# Antibody Fv substitutions against a Bacillus glutaredoxin domain-containing protein

The target was a glutaredoxin domain-containing protein from Bacillus.

Target sequence: MKKIITVYGSDNCQFCIMLKIWLEKNGIKYAMKDVNQNDVKIEFQTYNAQGIPLIIIKDLETRTEQKIVGFNEERLKNAIIK

Starting Fv, numbered sequentially along each chain: VH: QVQLQESGPGLVKPSETLSLTCTVSGFSSDVVVYHWVRQAPGKGLEWLGVIASDGRTYYNTPFTSRLTISVDTSKNQFSLKLSSVTAADTAVYYCARVDDSYNIHWGQGTLVTVSS VL: EIVLTQSPDFQSVTPKEKVTITCRASQSVGKYLHWYQQKPDQSPKLLIKHASTLASGIPSRFSGSGSGTDFTLTINSLEAEDAATYYCQQNLWLPWTFGQGTKLEIK

The two are predicted to dock like this:
């Protein structure tokens, strides 16, 4: 599985907490970026997302990128597992 | 169809520990978060803290030294303990649950009076 | 902490008129903004969830709109029973926060 998962979020976001639990329960490796840090905030703003968590899924085999905003279990399953 | 019910003593003496349990019934999902909120008489709503189904907690800053929230997923229960209570802790206490479909389910609330 | 600022704080209105209450968040809350009605000596009652979804049992004269930072609760034809205090609440960010409330009275 050649996917890189990056999460833009915060420890004070309840849906970010729910997302982390779901990812860990499913054995999915991810990098967490805290949007309260200045350099991360600037990076996050370039996506023009409507909120957090923002999940960036890079597929290294197809060279594609998918963005998911919020904790959407069905979309996450389809993008990462299925 | 998810229902939440607060239970515990309605009267607590000053300096003692306020203890409440919220029992959740109906359909349950694996990734949820549980909240406690209160409303003092004549005042607005005040959020106390949250516990996730895996035991992770986040407490509101004024309560970090006095508040403990715990969860027992095998019993579909979560609990609140607030130590060293004063009259300022008199309030209606509500439990709430947020699920993986982003639904919010509230309990009916229970009045706790802190008095000698 | 996300500050929710409601407007107006108080409004005296005539029955059958349209009432608009706004809630502005200090940071984006997406659609995770909810509206409650509270009458004197009663528990708060959920009216609108997720900015625009009417809660079960709530009359259709209530509606909500908005996303991000700017939200509106609308009562399209005010009835006497709608005299109450209205609160917005966000649950994206911890702590949850509530607006200061909007009190509606009937002329």
């Amino acid at each position: 599985m050649k996917k890189i998962i990056t999460v833009y979020g915060s420890d004070n976001c309840q849906f970010c907490i729910m997302l982390k639990i779901w990812l860990e329960k499913n054995g999915i490796k991810y990098a967490m970026k805290d949007v309260n840090q200045n350099d991360v905030k600037i990076e996050f703003q370039t996506y023009n997302a409507q909120g957090i968590p923002l999940i960036i899924i890079k597929d290294l085999e197809t060279r594609t990128e998918q963005k998911i905003v919020g904790f959407n279990e069905e979309r996450l399953k389809n993008a990462i597992i299925k | 169809q998810v229902q939440l019910q607060e239970s515990g003593p309605g009267l607590v003496k000053p300096s003692e520990t306020l203890s409440l349990t919220c029992t959740v019934s109906g359909f349950s999902s694996d990734v949820v978060v549980y909240h406690w909120v209160r409303q003092a008489p004549g005042k607005g709503l005040e959020w106390l803290g949250v516990i996730a189904s895996d035991g992770r907690t986040y407490y509101n800053t004024p309560f970090t030294s006095r508040l403990t929230i715990s969860v027992d997923t095998s019993k579909n229960q979560f609990s609140l303990k607030l130590s060293s209570v004063t009259a300022a802790d008199t309030a209606v206490y509500y439990c709430a649950r947020v699920d993986d479909s982003y639904n919010i389910h509230w309990g009916q609330g229970t009045l706790v009076t802190v008095s000698s | 902490e996300i500050v929710l600022t409601q407007s107006p704080d108080f409004q005296s209105v005539t029955p059958k008129e349209k009432v608009t209450i706004t809630c502005r968040a200090s940071q984006s809350v997406g659609k995770y903004l909810h509206w409650y009605q509270q009458k004197p000596d009663q528990s708060p009652k959920l009216l609108i969830k997720h900015a625009s979804t009417l809660a079960s049992g709530i009359p259709s004269r209530f509606s909500g709109s908005g996303s991000g930072t700017d939200f509106t609760l609308t009562i399209n034809s005010l009835e006497a029973e709608d005299a109450a205090t209205y609160y917005c609440q966000q649950n994206l960010w911890l702590p949850w926060t509530f607006g200061q409330g909007t009190k509606l009275e009937i002329k």

All structures and binding effects described here were computed with a model, not measured.

## 1. VH V33M

The V33M substitution changed VH Val33 in CDR-H1, which rested against target Met18. Carrying V33M, the binder formed a predicted interaction far stronger than that of the starting design.

Met33 kept the contact with target Met18 and also reached Gln14 and Ile17 on the same helix. Its longer, flexible side chain probably filled space that valine left open. Elsewhere, VL Trp93 gained packing with target Ser10, while VL Leu94 and Trp96 each gave up a hydrogen bond. This variant became the working design.

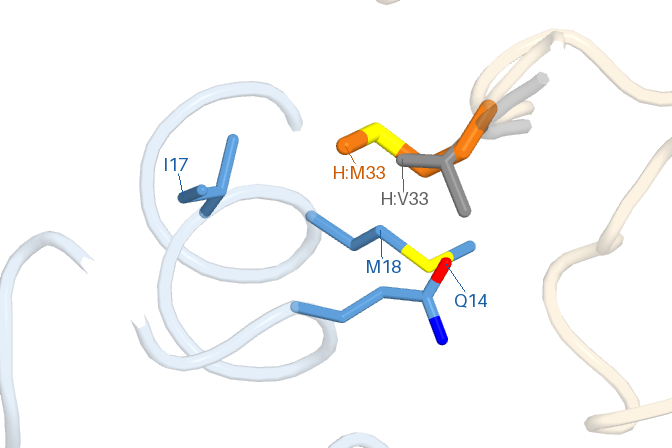
VH V33M beside target Gln14, Ile17 and Met18, with the old side chain in gray, the new one in orange and target residues in blue. Dashes in these pictures mark polar contacts in a single prediction; the text follows the consensus of the predictions, so the two can differ.

## 2. VL L92Y

The L92Y substitution replaced VL Leu92 in CDR-L3, which touched target Phe15 and shared a main-chain hydrogen bond with target Gln14. In silico, the variant's affinity was on par with that of the working design.

Tyr92 preserved those interactions, added packing with target Cys13 and Ile52, and hydrogen-bonded to the latter's backbone. The ring evidently fitted, but its extra contacts brought no clear benefit, and leucine was retained.

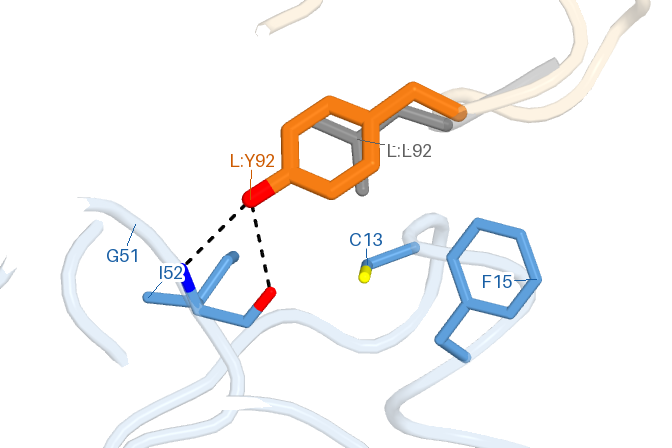
VL L92Y with target Cys13, Phe15, Gly51 and Ile52.

## 3. VH R56H

The R56H substitution removed VH Arg56 of CDR-H2, which formed a salt bridge with target Glu24, lay against target Ile21 and sat near the like charge of target Lys20. Computationally, the binder carrying R56H bound comparably to the working design.

His56 made no lasting contact with the target. Relief of the repulsion may have offset the lost attraction, or the salt bridge may have contributed little. Arginine stayed.

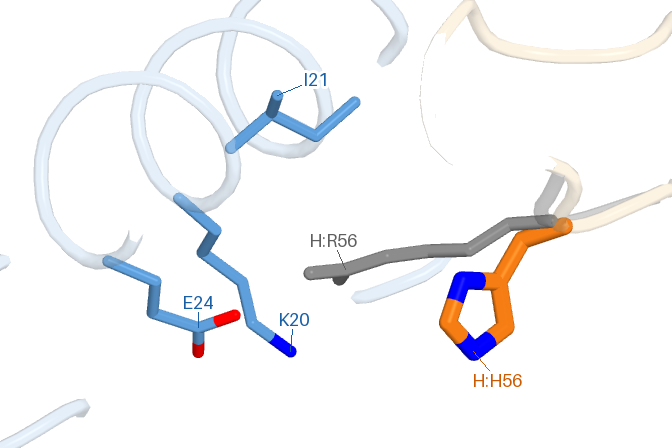
VH R56H with target Lys20, Ile21 and Glu24.

## 4. VL L94T

The L94T substitution altered VL Leu94 in CDR-L3, which packed against target Asn12 and Gln14 and shared a main-chain hydrogen bond with the former. Predicted affinity following L94T, with the working design as reference, decreased sharply.

Thr94 kept its hold on target Asn12 and even added a hydrogen bond there, but no longer touched target Gln14. The backbones of VL Asn91 and Leu92 also lost their hydrogen bonds to that glutamine. Leucine's larger nonpolar side chain probably helped seat the loop around it. The substitution was discarded.

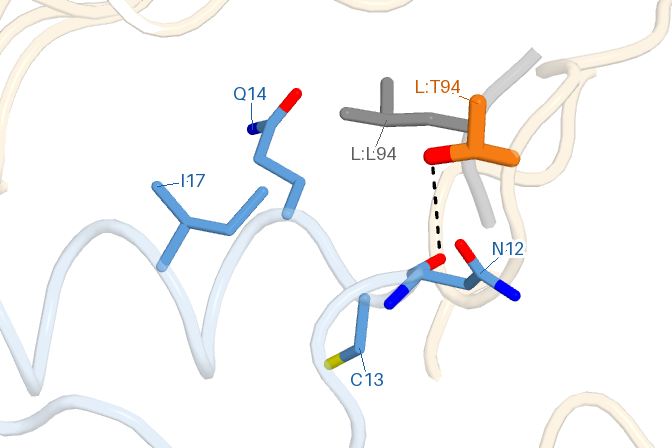
VL L94T with target Asn12, Cys13, Gln14 and Ile17.

## 5. VL L92I

The L92I substitution put an isomer in place of VL Leu92, which contacted target Phe15 and the backbone of target Gln14. Carrying L92I, the binder formed a modelled interaction that matched that of the working design.

Ile92 maintained these contacts and also touched target Cys13. Leucine, tyrosine and isoleucine all preserved the main-chain hydrogen bond and the phenylalanine packing, which may explain their equivalence. Leucine remained.

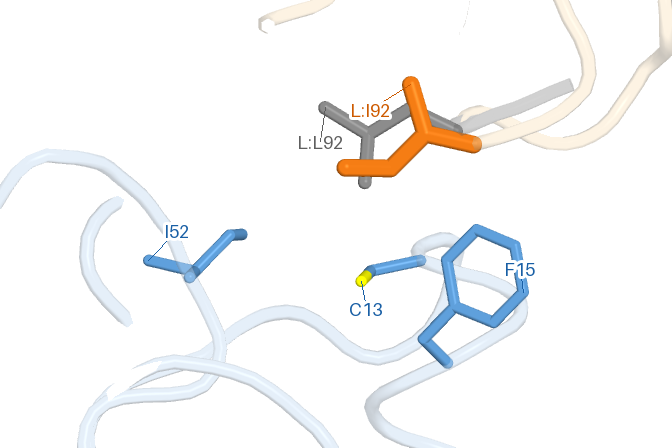
VL L92I with target Cys13, Phe15 and Ile52.

## 6. VH S101N

The S101N substitution lengthened VH Ser101 in CDR-H3, which had no stable contact with the target. In silico, the variant's affinity improved over that of the working design.

Asn101 settled against target Phe15, Gly70 and Phe71, bonding to the Phe71 backbone through both its main chain and its side chain. An amide suits the exposed peptide groups of such a loop. The backbones of VH Asp30 and Val31 gained hydrogen bonds to target Glu73, while VH Asp100 no longer sat near that like charge. These changes probably outweighed the packing lost by VH Asp100 and Tyr102. The working design became VH V33M+S101N.

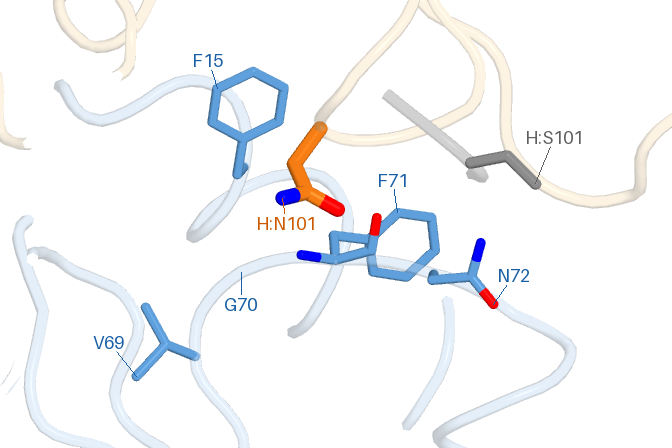
VH S101N, with the old binder laid onto the new pose, beside target Phe15, Val69, Gly70, Phe71 and Asn72.

## 7. VH Y34R

The Y34R substitution placed a charge at VH Tyr34, a CDR-H1 residue with no persistent target contact. Computationally, the binder carrying Y34R bound about as well as the working design.

Arg34 did not engage the target either. VH Arg56 lost its contacts with target Ile21 and Glu24, again suggesting that they were dispensable. The substitution was not adopted.

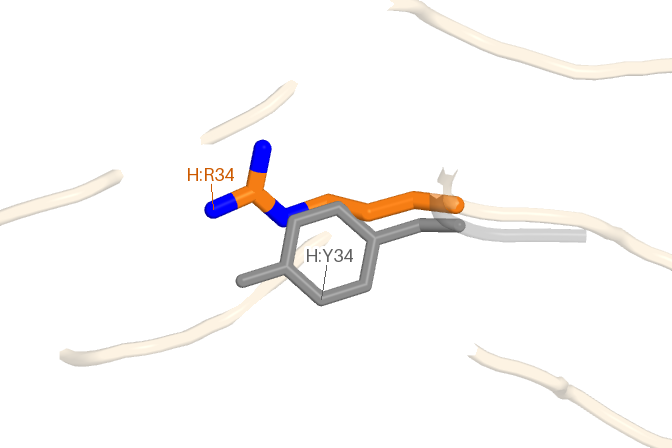
VH Y34R, with no target residue close enough to be drawn.

## 8. VL K31S

The K31S substitution shortened VL Lys31 in CDR-L1, which only grazed target Gln50. Relative to the working design, predicted affinity was maintained.

Ser31 had no regular target partner, and the other contacts were unchanged. The lysine apparently added little at this edge of the interface, although it was left in place.

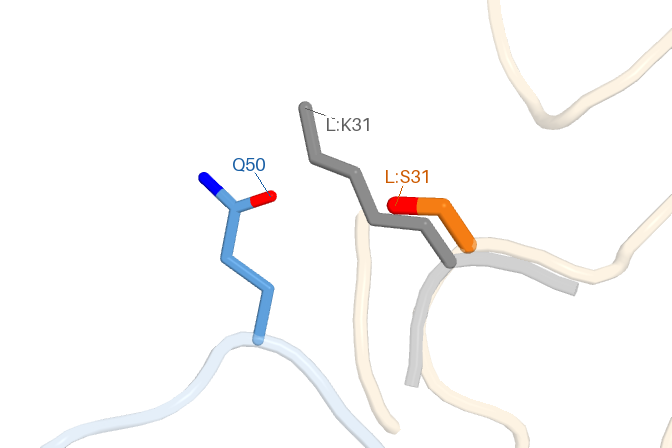
VL K31S with target Gln50.

## 9. VH G55L

The G55L substitution added a side chain at VH Gly55 in CDR-H2, which did not engage the target. Carrying G55L, the binder formed a computed interaction about as strong as that of the working design.

Leu55 likewise found no partner. Added hydrophobic bulk generally helps when it can be buried, and the target seemed to offer no surface within reach. Glycine was kept.

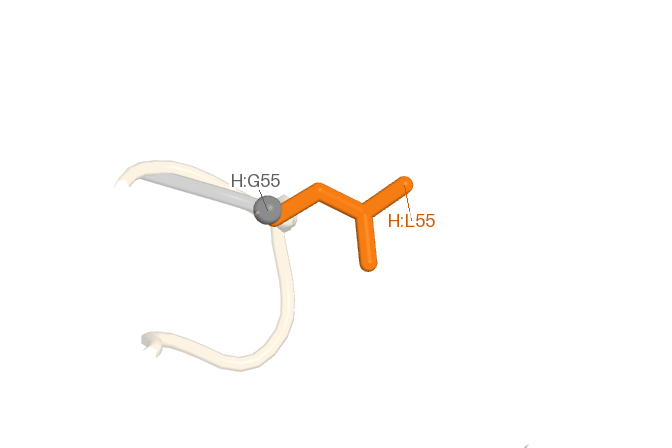
VH G55L, with no target residue near enough to be shown.

## 10. VH Y58W

The Y58W substitution enlarged VH Tyr58 in CDR-H2, which lay against target Ile17 in the working design. In silico, the variant's affinity was level with that design's.

Trp58 touched the same isoleucine and reached nothing new, which probably explains the lack of gain. The salt bridge between VH Asp30 and target Lys25 disappeared without evident cost. The variant was set aside.

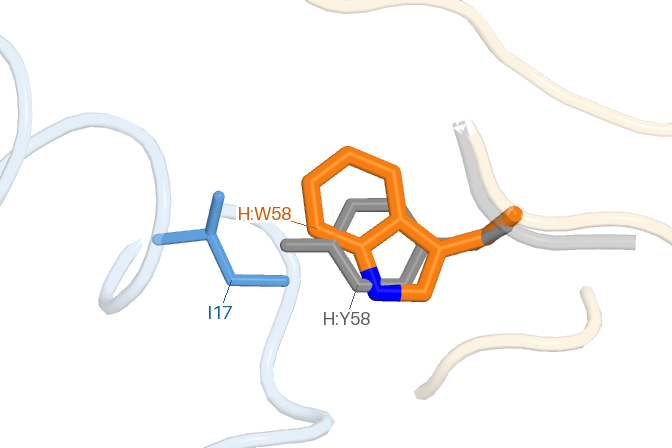
VH Y58W with target Ile17.

## 11. VL W96S

The W96S substitution removed the ring of VL Trp96 in CDR-L3, by now only in marginal contact with target Gln14. Computationally, the binder carrying W96S bound comparably to the working design.

Ser96 made no sustained target contact, and CDR-H3 packing shifted: VH Val98 traded target Met18 for Phe15, which VH Asn101 ceased to touch. The tryptophan appeared unnecessary for the interface in this background, but the substitution was not carried forward.

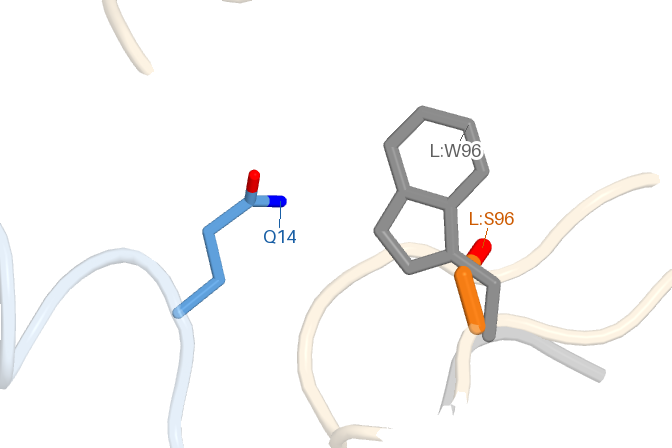
VL W96S with target Gln14.

## 12. VL W93F

The W93F substitution trimmed VL Trp93 in CDR-L3, which covered target Ser10, Asn12, Cys13 and Ile52. Expected affinity following W93F held at the level of the working design.

Phe93 still covered target Asn12, Cys13 and Ile52, so a smaller aromatic ring seemed sufficient. The salt bridge from VH Asp30 to target Lys25 was again lost without apparent penalty. Tryptophan was retained.

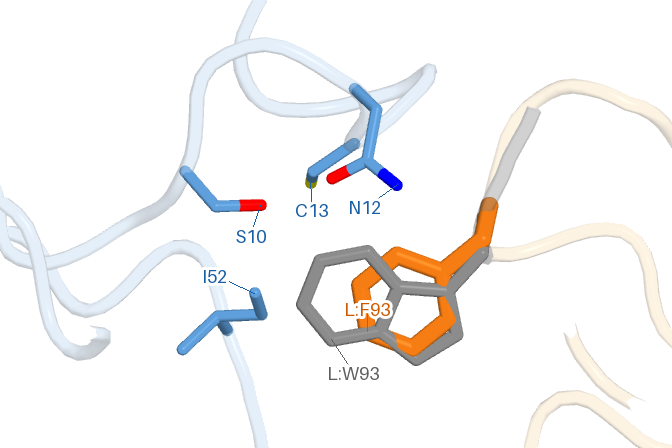
VL W93F with target Ser10, Asn12, Cys13 and Ile52.

## 13. VH Y58R

The Y58R substitution exchanged VH Tyr58, the neighbor of target Ile17, for a long, charged residue. Carrying Y58R, the binder formed a predicted interaction that matched that of the working design.

Arg58 left the isoleucine and hydrogen-bonded to target Asn12 and the backbone of target Asp11. Polar contacts may have compensated for the packing, or this position may have mattered little. Tyrosine stayed.

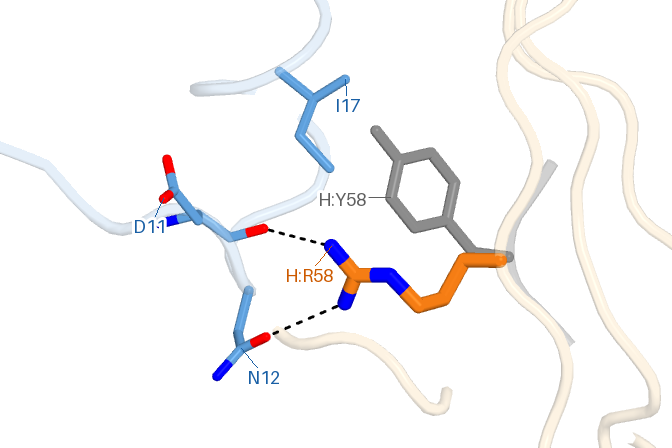
VH Y58R with target Asp11, Asn12 and Ile17.

## 14. VH D99V

The D99V substitution removed the charge of VH Asp99 in CDR-H3, which lightly brushed target Met18 and Phe71. In silico, the variant's affinity was on par with that of the working design.

Val99 touched the same residues just as faintly. Although chemically suited to these nonpolar neighbors, it was probably too distant to benefit. Aspartate was kept.

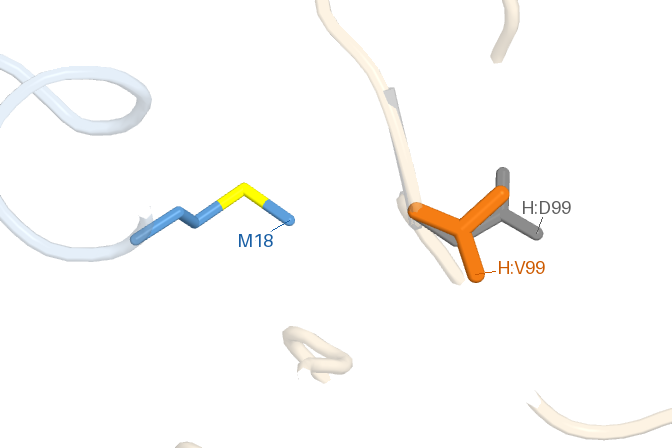
VH D99V with target Met18.

## 15. VH V31I

The V31I substitution added a carbon to VH Val31 in CDR-H1, which nestled among target Met18, Ile21, Trp22 and Phe71 and bonded through its backbone to target Glu73. Computationally, the binder carrying V31I bound unfavorably compared with the working design.

Ile31 kept the hydrophobic partners, but both it and VH Asp30 lost their backbone hydrogen bonds to target Glu73. VH Asp100 again approached that negative charge, and VH Asn101 parted from target Phe15. The pocket was probably already filled by valine, so that extra bulk displaced the surrounding loops. The substitution was rejected.

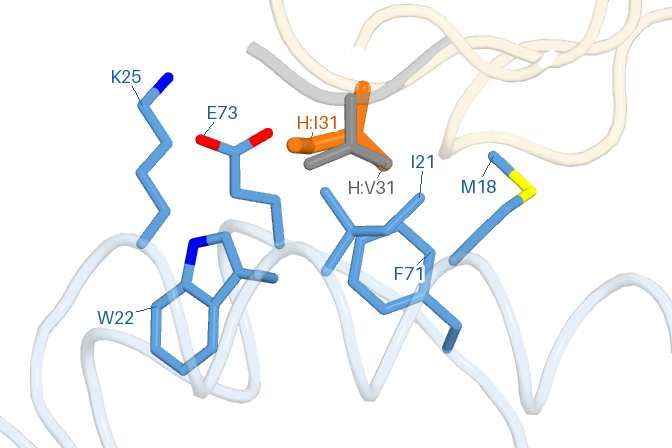
VH V31I with target Met18, Ile21, Trp22, Lys25, Phe71 and Glu73.

## The final design

The best design was VH V33M+S101N, with VL unchanged. It was predicted to bind far better than the starting Fv, and its interface was modelled with confidence.

Final sequence: VH: QVQLQESGPGLVKPSETLSLTCTVSGFSSDVVMYHWVRQAPGKGLEWLGVIASDGRTYYNTPFTSRLTISVDTSKNQFSLKLSSVTAADTAVYYCARVDDNYNIHWGQGTLVTVSS VL: EIVLTQSPDFQSVTPKEKVTITCRASQSVGKYLHWYQQKPDQSPKLLIKHASTLASGIPSRFSGSGSGTDFTLTINSLEAEDAATYYCQQNLWLPWTFGQGTKLEIK

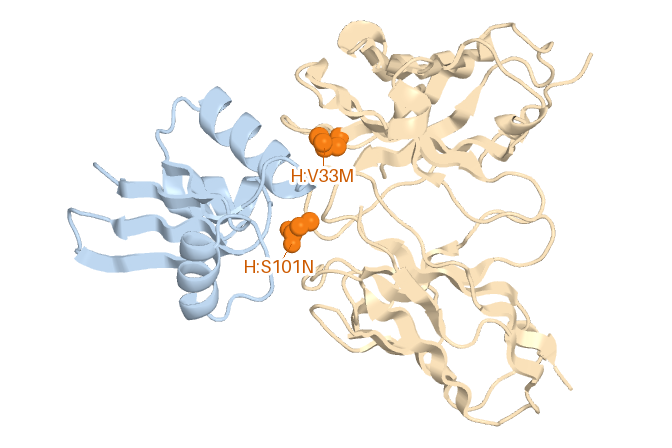
The whole final complex, with the target in pale blue, the binder in pale orange and the side chains that differ from the start as orange spheres.

## What this target wants from a binder

The predictions favored well-fitted nonpolar packing on the target's helical face: a long, flexible methionine at VH 33 against target Gln14 and Met18, and a compact valine at VH 31 among target Met18, Ile21, Trp22 and Phe71. At VH 101 they favored an amide able to bond to the backbone of target Phe71. In VL, they preferred leucine at 94, with the CDR-L3 backbone bonded to target Asn12 and Gln14. VL 92 accepted leucine, isoleucine or tyrosine, and VL 93 either tryptophan or phenylalanine.

The predictions argued against enlarging VH 31 or placing a small polar residue such as threonine at VL 94; each substitution disrupted hydrogen bonds made by neighboring backbone. Bringing VH Asp100 close to target Glu73 may also be worth avoiding. Salt bridges to target Glu24 and Lys25 appeared individually dispensable, and substitutions that stayed out of the target's reach offered no predicted gain.